Stepwise substitutions in a nanobody designed against a bacterial P-II protein

Target, a bacterial nitrogen regulatory protein of the P-II family: MESHRRKLLTIVTEAVLESTLVRDIEQHHAHGYTITDARGKGSRGVRGAGWEANSNIRIEVVCDAVIAEGLAAHLREHYYEDYAMILFLSDVEVLRPAKF

Starting nanobody: QVQLQESGGGLVQPGGSLRLSCAASGLSISLSVMSWYRQAPGKERELVATTFEVLPSDQYADSVKGRFTISRDNAKNTVSLQMNSLKPEDTAVYYCNLIKFPSGGRYNYWGQGTQVTVSS

In silico complex, binder last:
Amino acid sequence: MESHRRKLLTIVTEAVLESTLVRDIEQHHAHGYTITDARGKGSRGVRGAGWEANSNIRIEVVCDAVIAEGLAAHLREHYYEDYAMILFLSDVEVLRPAKF
Amino acid sequence: QVQLQESGGGLVQPGGSLRLSCAASGLSISLSVMSWYRQAPGKERELVATTFEVLPSDQYADSVKGRFTISRDNAKNTVSLQMNSLKPEDTAVYYCNLIKFPSGGRYNYWGQGTQVTVSS
């Protein structure tokens, strides 16, 4: 059977990183991404208390597990120490597997 | 020079077990995606199992789930495939595969393969 299974890598982090993360995603050969504004409170406390509501972003990348691994490893190595960043993975089924 | 060397193949009866090993030299397998593929005569090469360091779950082809277990040992620079409850349809050449993402690149390495034959 044709595989419709992919990973959804979700990145919630500081909006200042947007252009940098887009470059990283493209360099890992992901087919695309979706970016939305985000607000929230993490385990490290409220990020940017007193900041405007759009100081954070949520980036969603649907890709195969190999790309998800490479991208997740890269993000952990380069950003976890210096930025507020949350990464998580979901299993998804895509309706057009050739696009992902 | 990067090299992957498979070992542990052979002839085994149905229901038997084998353990394949893949030794890497010339680079560390740390933070790489390690996979086993197989190719039976007259068929295309197919993925059998993949192990990750960051992603929490290894992946398996449906035909081998519950029977095969992939594992890695970064200290020995090896990846292994424990194959239990072997069936004639598992007969194939098994290949080790390594994918690594150094500095914005993507490198893909293959071993030469080891033959597994399941026959009564």

The site centred on a helical stretch of the target from Ala65 to Arg76, with helical His28 and the strand residue Leu89 nearby. The nanobody met it mainly through its CDR2 and CDR3 loops, with CDR1 Val33 resting on target Val66 and Glu69. Nanobody numbering is sequential rather than by an antibody scheme. All structures and binding outcomes were computed, not measured. Each step altered the parent sequence, the best nanobody so far, and was compared with it.

Step 1 changed phenylalanine 52 to asparagine and valine 54 to tyrosine in CDR2. Phe52 had packed against target Ala65 and Glu69. Val54 had lain against target Glu69, Ala72, Ala73 and Arg76, with a backbone hydrogen bond to Glu69. Predicted binding was much weaker, and no reliable pose emerged. Losing a ring at 52 or crowding the helix at 54 could each have been responsible.

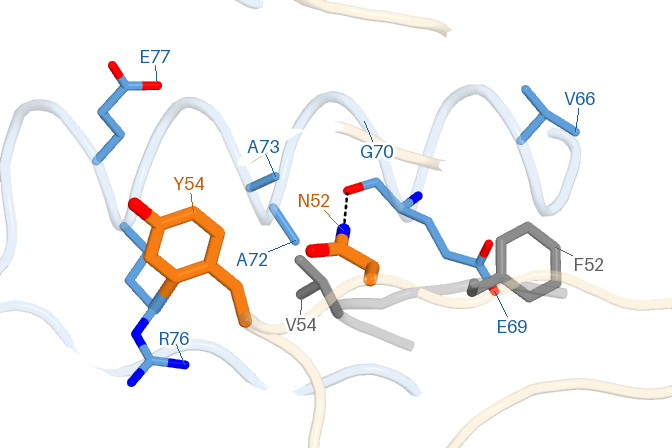
Phenylalanine 52 to asparagine and valine 54 to tyrosine near target Val66, Glu69, Ala72 and Arg76, with old side chains gray, new ones orange and target residues blue. Only one of the repeated predictions is pictured each time, with dashes for its possible hydrogen bonds; the text follows the consensus of the predictions, so the two can differ.

Step 2 changed proline 56 to lysine, at a CDR2 position that grazed target Leu89. Predicted binding was about the same, so the parent stood. Lys56 found no lasting partner, suggesting a peripheral position.

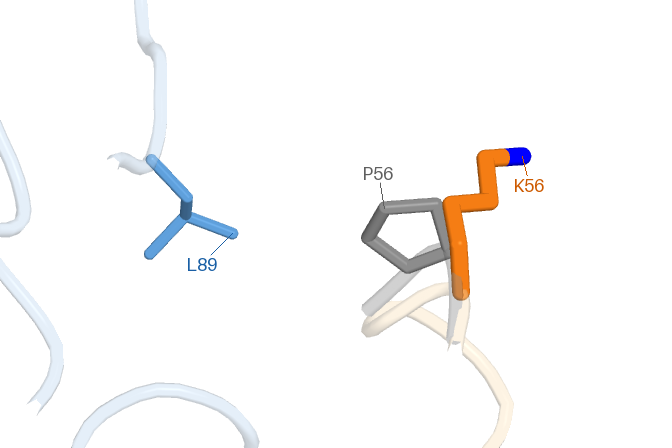
Proline 56 to lysine beside target Leu89.

In step 3, phenylalanine 101 to arginine replaced a CDR3 ring lying on target His28, Val66 and Gly70. The variant was far less likely to bind, by the model, and could not be placed with confidence. A flexible, charged chain probably suited this largely nonpolar patch poorly.

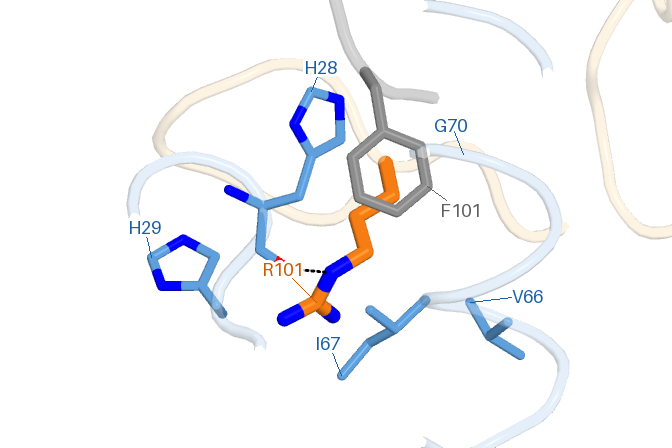
Phenylalanine 101 to arginine among target His28, His29, Val66, Ile67 and Gly70.

Step 4 combined leucine 55 to arginine, proline 56 to asparagine and glycine 104 to serine. Leu55 had packed against target Ala65, Ala68, Glu69 and Leu89, its backbone hydrogen-bonded to Glu69. Pro56 and Gly104 had only brushed target Leu89 and Gln27, respectively. Predicted binding was weaker. The pose changed, and none of the new residues held a contact. Loss of the well-packed leucine was a plausible cause, though it was not isolated.

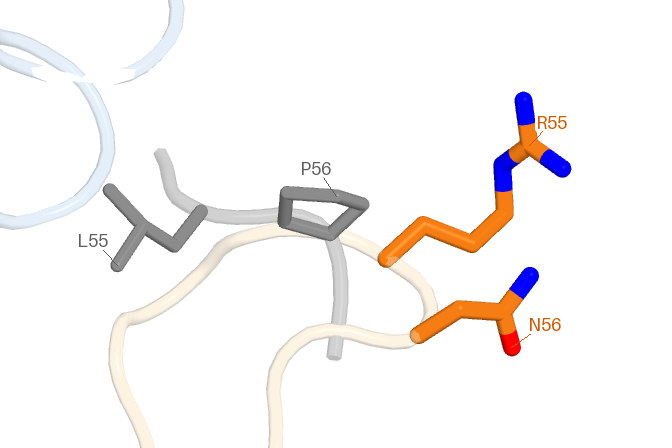
Leucine 55 to arginine and proline 56 to asparagine, with the parent overlaid on the variant's pose.

Step 5 changed phenylalanine 52 to lysine, on target Ala65 and Glu69, and glutamine 59 to glutamate, which lightly touched target Lys7 and Ala65. The model rated binding far less likely and gave no dependable pose. Each new charge had an opposite one nearby, but this apparently could not make up for the lost packing.

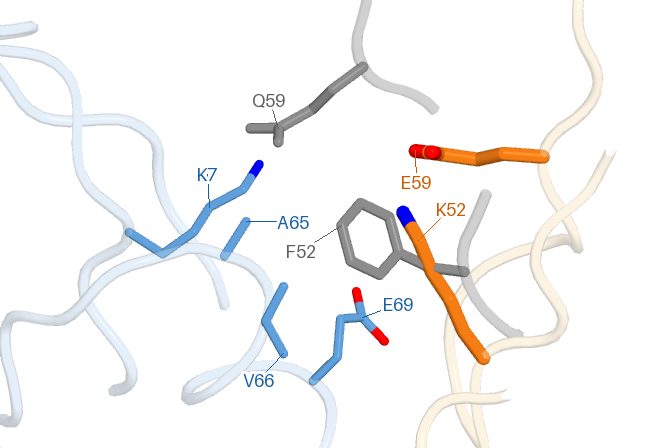
Phenylalanine 52 to lysine and glutamine 59 to glutamate near target Lys7, Ala65, Val66 and Glu69.

Step 6 changed glutamate 53 to glutamine and leucine 55 to histidine. Both old residues had made backbone hydrogen bonds to target Glu69, and Leu55 had reached from the helix to target Leu89. Predicted binding was much weaker, with no settled pose. A polar ring may have fitted the leucine's nonpolar surroundings badly, although Gln53 could have contributed.

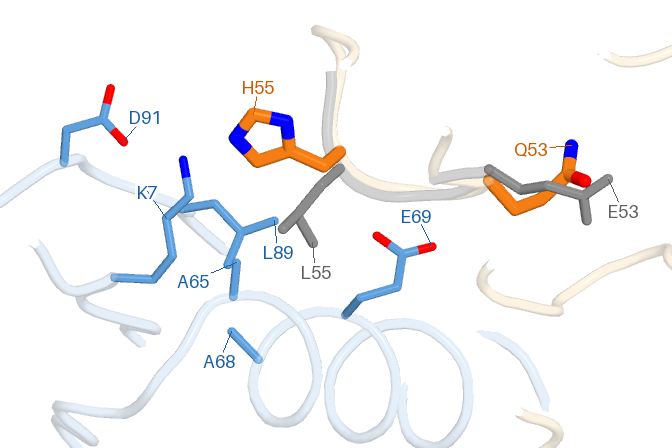
Glutamate 53 to glutamine and leucine 55 to histidine near target Ala65, Ala68, Glu69 and Leu89.

Step 7 made the substitutions glutamate 53 to serine, isoleucine 99 to asparagine and phenylalanine 101 to tyrosine. Glu53 had bonded to target Glu69 through the backbone, Ile99 had rested on target Val66, and Phe101 on target His28, Val66 and Gly70. Predicted binding hardly changed, and the parent was retained. Ser53 and Asn99 kept the old contacts, while Tyr101 moved onto target His29 and Ile67. Nanobody Pro102 gained a backbone hydrogen bond to target His29, and Arg106 a salt bridge to target Asp64, but Leu55 left target Ala65. Gains and losses may have balanced.

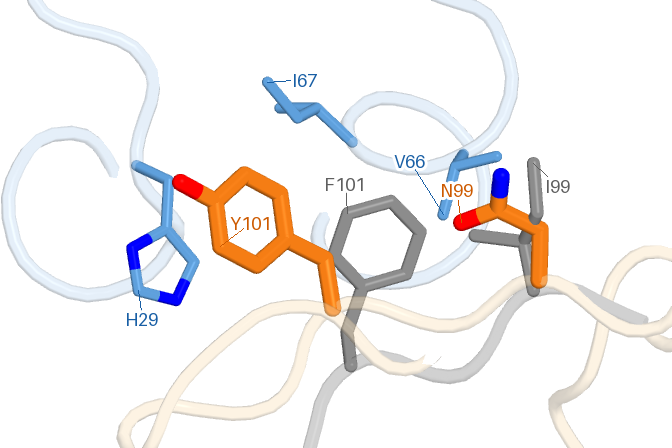
Isoleucine 99 to asparagine and phenylalanine 101 to tyrosine near target His29, Val66 and Ile67, with the parent overlaid on the variant's pose.

Step 8 changed only phenylalanine 52 to serine, removing the ring from target Ala65 and Glu69. The variant was much less likely to bind, by the model, and lacked a reliable pose. This substitution thus sufficed to disrupt the modelled complex, probably because serine was too small and polar to cover the helix.

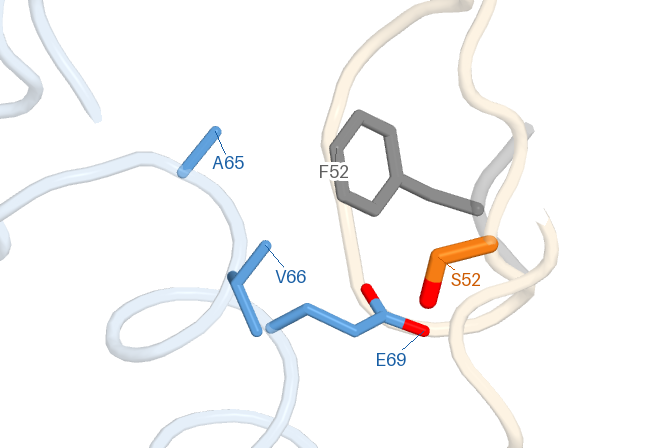
Phenylalanine 52 to serine near target Ala65, Val66 and Glu69, with the variant overlaid on the parent's pose.

Step 9 changed leucine 31 to glycine in CDR1 and serine 57 to glutamate in CDR2, neither of which had a persistent target contact. Predicted binding was stronger, and the variant became the parent sequence. The new residues also stayed clear of the target, but nanobody Asp62 formed a salt bridge with target Arg5. The benefit was presumably indirect and could not be assigned to either substitution.

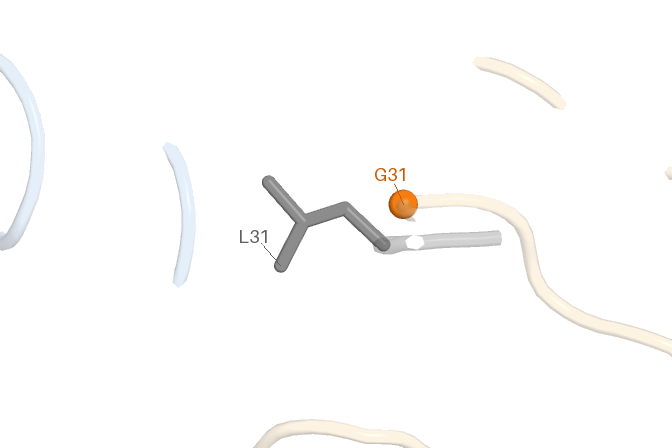
Leucine 31 to glycine, with no target residue near enough to draw.

Step 10 combined glutamate 53 to aspartate, proline 56 to lysine and serine 103 to glycine. Glu53 had held its backbone bond to target Glu69, Pro56 had grazed target Leu89, and Ser103 had no regular partner. The model rated this variant more likely to bind, and all three substitutions were carried forward. Asp53 kept the bond, while Lys56 and Gly103 made no stable contact. Nanobody Glu57 now formed a salt bridge with target Lys7, despite the like charge of nearby target Asp91, and Val54 packed on target Ala72 rather than Arg76. The bridge to target Arg5 and the packing of nanobody Arg106 on target His29 were lost. CDR2 may have settled more favorably.

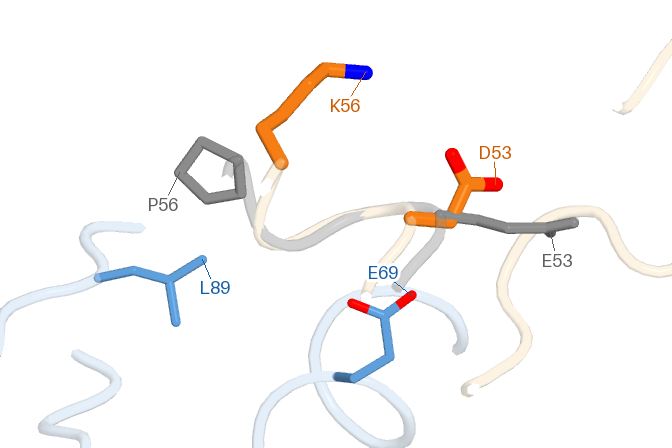
Glutamate 53 to aspartate and proline 56 to lysine near target Glu69 and Leu89.

Step 11 changed glycine 31 to leucine, serine 32 to alanine and arginine 106 to isoleucine. All had made only glancing contacts with the target: Gly31 with Glu69 and Ala73, Ser32 with Glu69, and Arg106 with His29, Val66 and Ile67. Predicted binding was much weaker. Leu31 packed on target Ala73, Ile106 packed on target His29, and Ala32 still brushed Glu69, but nanobody Val33 lost target Val66. Added bulk at the rim may have displaced more useful central packing.

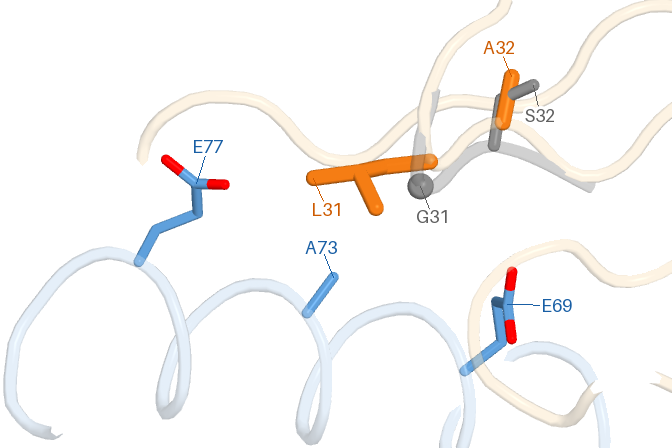
Glycine 31 to leucine and serine 32 to alanine near target Glu69, Ala73 and Glu77.

Step 12 changed serine 32 to tyrosine, phenylalanine 52 to leucine and glycine 104 to serine. Phe52 had covered target Ala65, Val66 and Glu69, whereas Ser32 had skimmed target Glu69 and Gly104 target Gln27 and His28. Binding was far less likely, by the model, and no trustworthy pose was found. Even a nonpolar leucine may not have replaced the ring, though crowding at 32 or 104 was also possible.

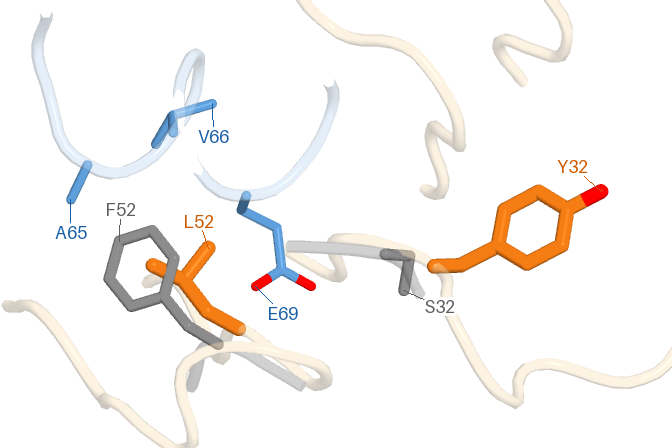
Serine 32 to tyrosine and phenylalanine 52 to leucine near target Ala65, Val66 and Glu69.

Step 13 changed valine 54 to leucine, where the valine sat against target Glu69, Ala72 and Ala73. Predicted binding was weaker. Leu54 kept the backbone bond and the alanine contacts but no longer packed on Glu69, suggesting that the shorter valine fitted the helix more closely.

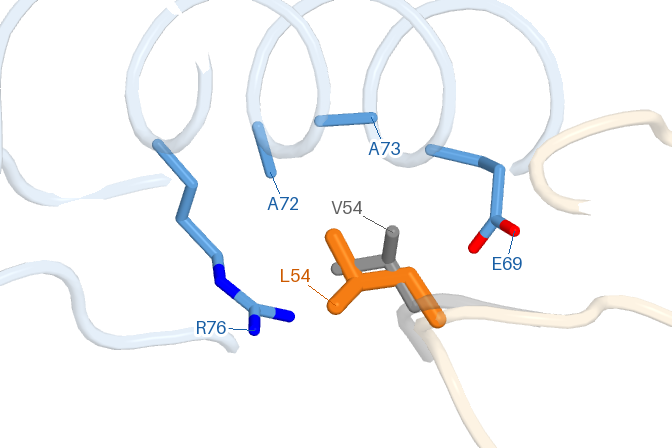
Valine 54 to leucine beside target Glu69, Ala72, Ala73 and Arg76.

Step 14 changed aspartate 53 to glutamate, at a position bonded through the backbone to target Glu69. The variant was less likely to bind, by the model. The bond survived and nanobody Leu55 reached target Lys7, but Phe52 lost target Val66 and Val54 lost target Ala72. Since the charge was unchanged, the shorter aspartate probably positioned its neighbors better, and may have contributed to the gain in step 10.

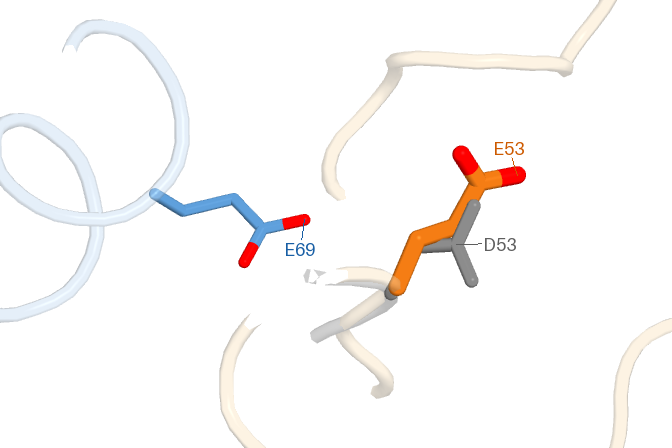
Aspartate 53 to glutamate beside target Glu69.

Step 15 changed isoleucine 99 to tryptophan, on target Val66, and glycine 104 to glutamate, at the edge of target Gln27 and His28. Predicted binding was much weaker. Trp99 still packed on Val66, while Glu104 had no lasting contact. The contacts did not explain the size of the drop, which could have reflected tryptophan's bulk or lost glycine flexibility.

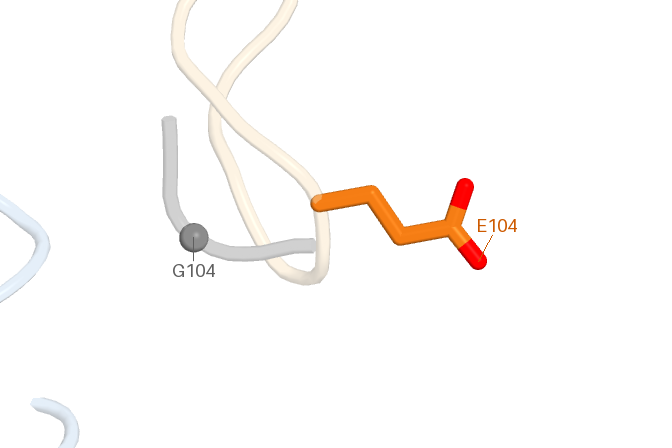
Glycine 104 to glutamate, with the parent overlaid on the variant's pose.

Step 16 changed proline 102 to isoleucine, at a CDR3 position with no consistent target contact. Predicted binding was stronger, and this became the parent sequence. Ile102 also stayed off the target, while nanobody Leu55 gained packing on target Lys7 and Ala68. Releasing proline's backbone constraint next to Phe101 may have helped, but the contacts did not establish this.

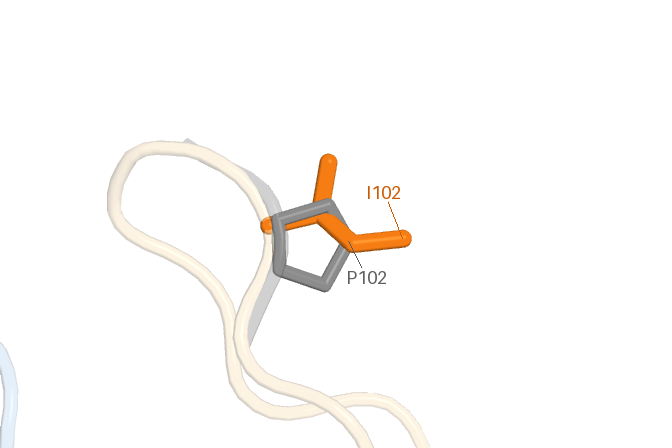
Proline 102 to isoleucine, with no target residue in range.

Step 17 changed aspartate 58 to threonine in CDR2 and glycine 105 to arginine in CDR3, both without regular target partners. The variant was about as likely to bind, by the model, and was not adopted. Neither new side chain engaged the target, which probably explained the tolerance.

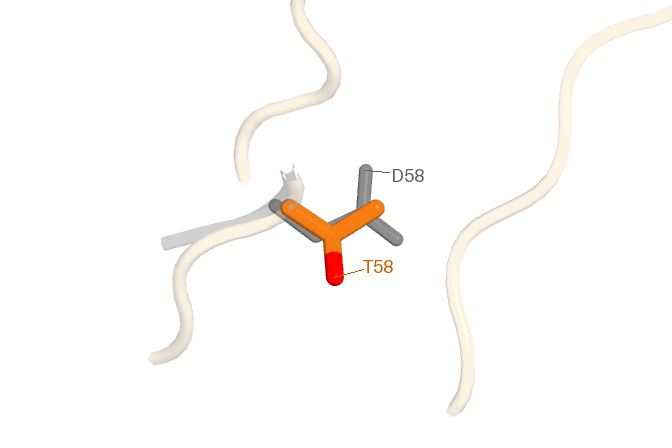
Aspartate 58 to threonine, with no target residue close enough to show.

Step 18 changed asparagine 108 to aspartate, at a CDR3 position lacking stable target contact. Predicted binding was essentially unchanged, and the parent stood. Asp108 also found no partner, so its charge presumably mattered little.

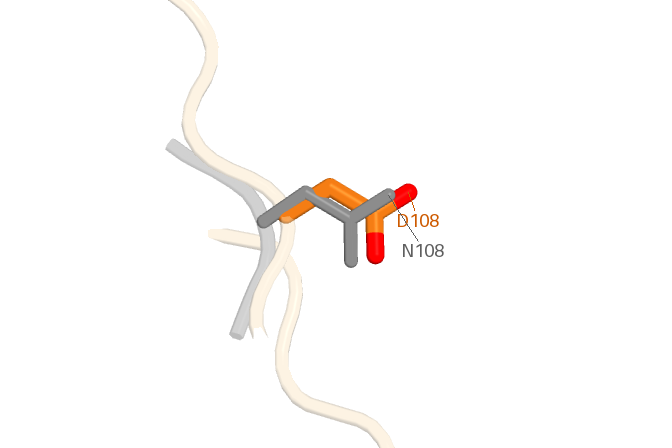
Asparagine 108 to aspartate, with no target residue nearby to draw.

The best design came from step 16 and carried Gly31, Asp53, Lys56, Glu57, Ile102 and Gly103. Its predicted binding was much stronger than that of the starting nanobody, although the modelled interface was only moderately confident.

Final nanobody: QVQLQESGGGLVQPGGSLRLSCAASGLSISGSVMSWYRQAPGKERELVATTFDVLKEDQYADSVKGRFTISRDNAKNTVSLQMNSLKPEDTAVYYCNLIKFIGGGRYNYWGQGTQVTVSS

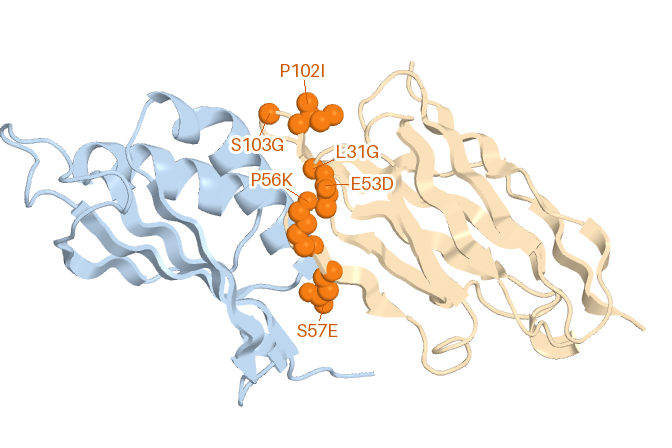
The whole final complex, with the target pale blue, the nanobody pale orange and side chains that differ from the start as orange spheres.

The predictions favored a binder that covered the target helix around Val66 and Glu69 with closely fitting nonpolar side chains. That meant phenylalanine at 52, compact valine at 54, leucine at 55 reaching toward target Leu89, and an aromatic ring at 101, with Val33 and Ile99 resting on target Val66. The backbone of nanobody residues 53 to 55 hydrogen-bonded to target Glu69. Aspartate was preferred over glutamate at 53, despite lying near that like charge, and Glu57 paired with target Lys7 at the rim. Away from direct contact, isoleucine was favored over proline at 102, while the substitutions tried at 58, 105 and 108 made little difference. The predictions argued against removing the ring at 52, placing arginine at 101 or enlarging 54. Less certainly, because other substitutions came with them, they also disfavored polar residues at 55, added bulk at 31 or 99, and replacing Gly104.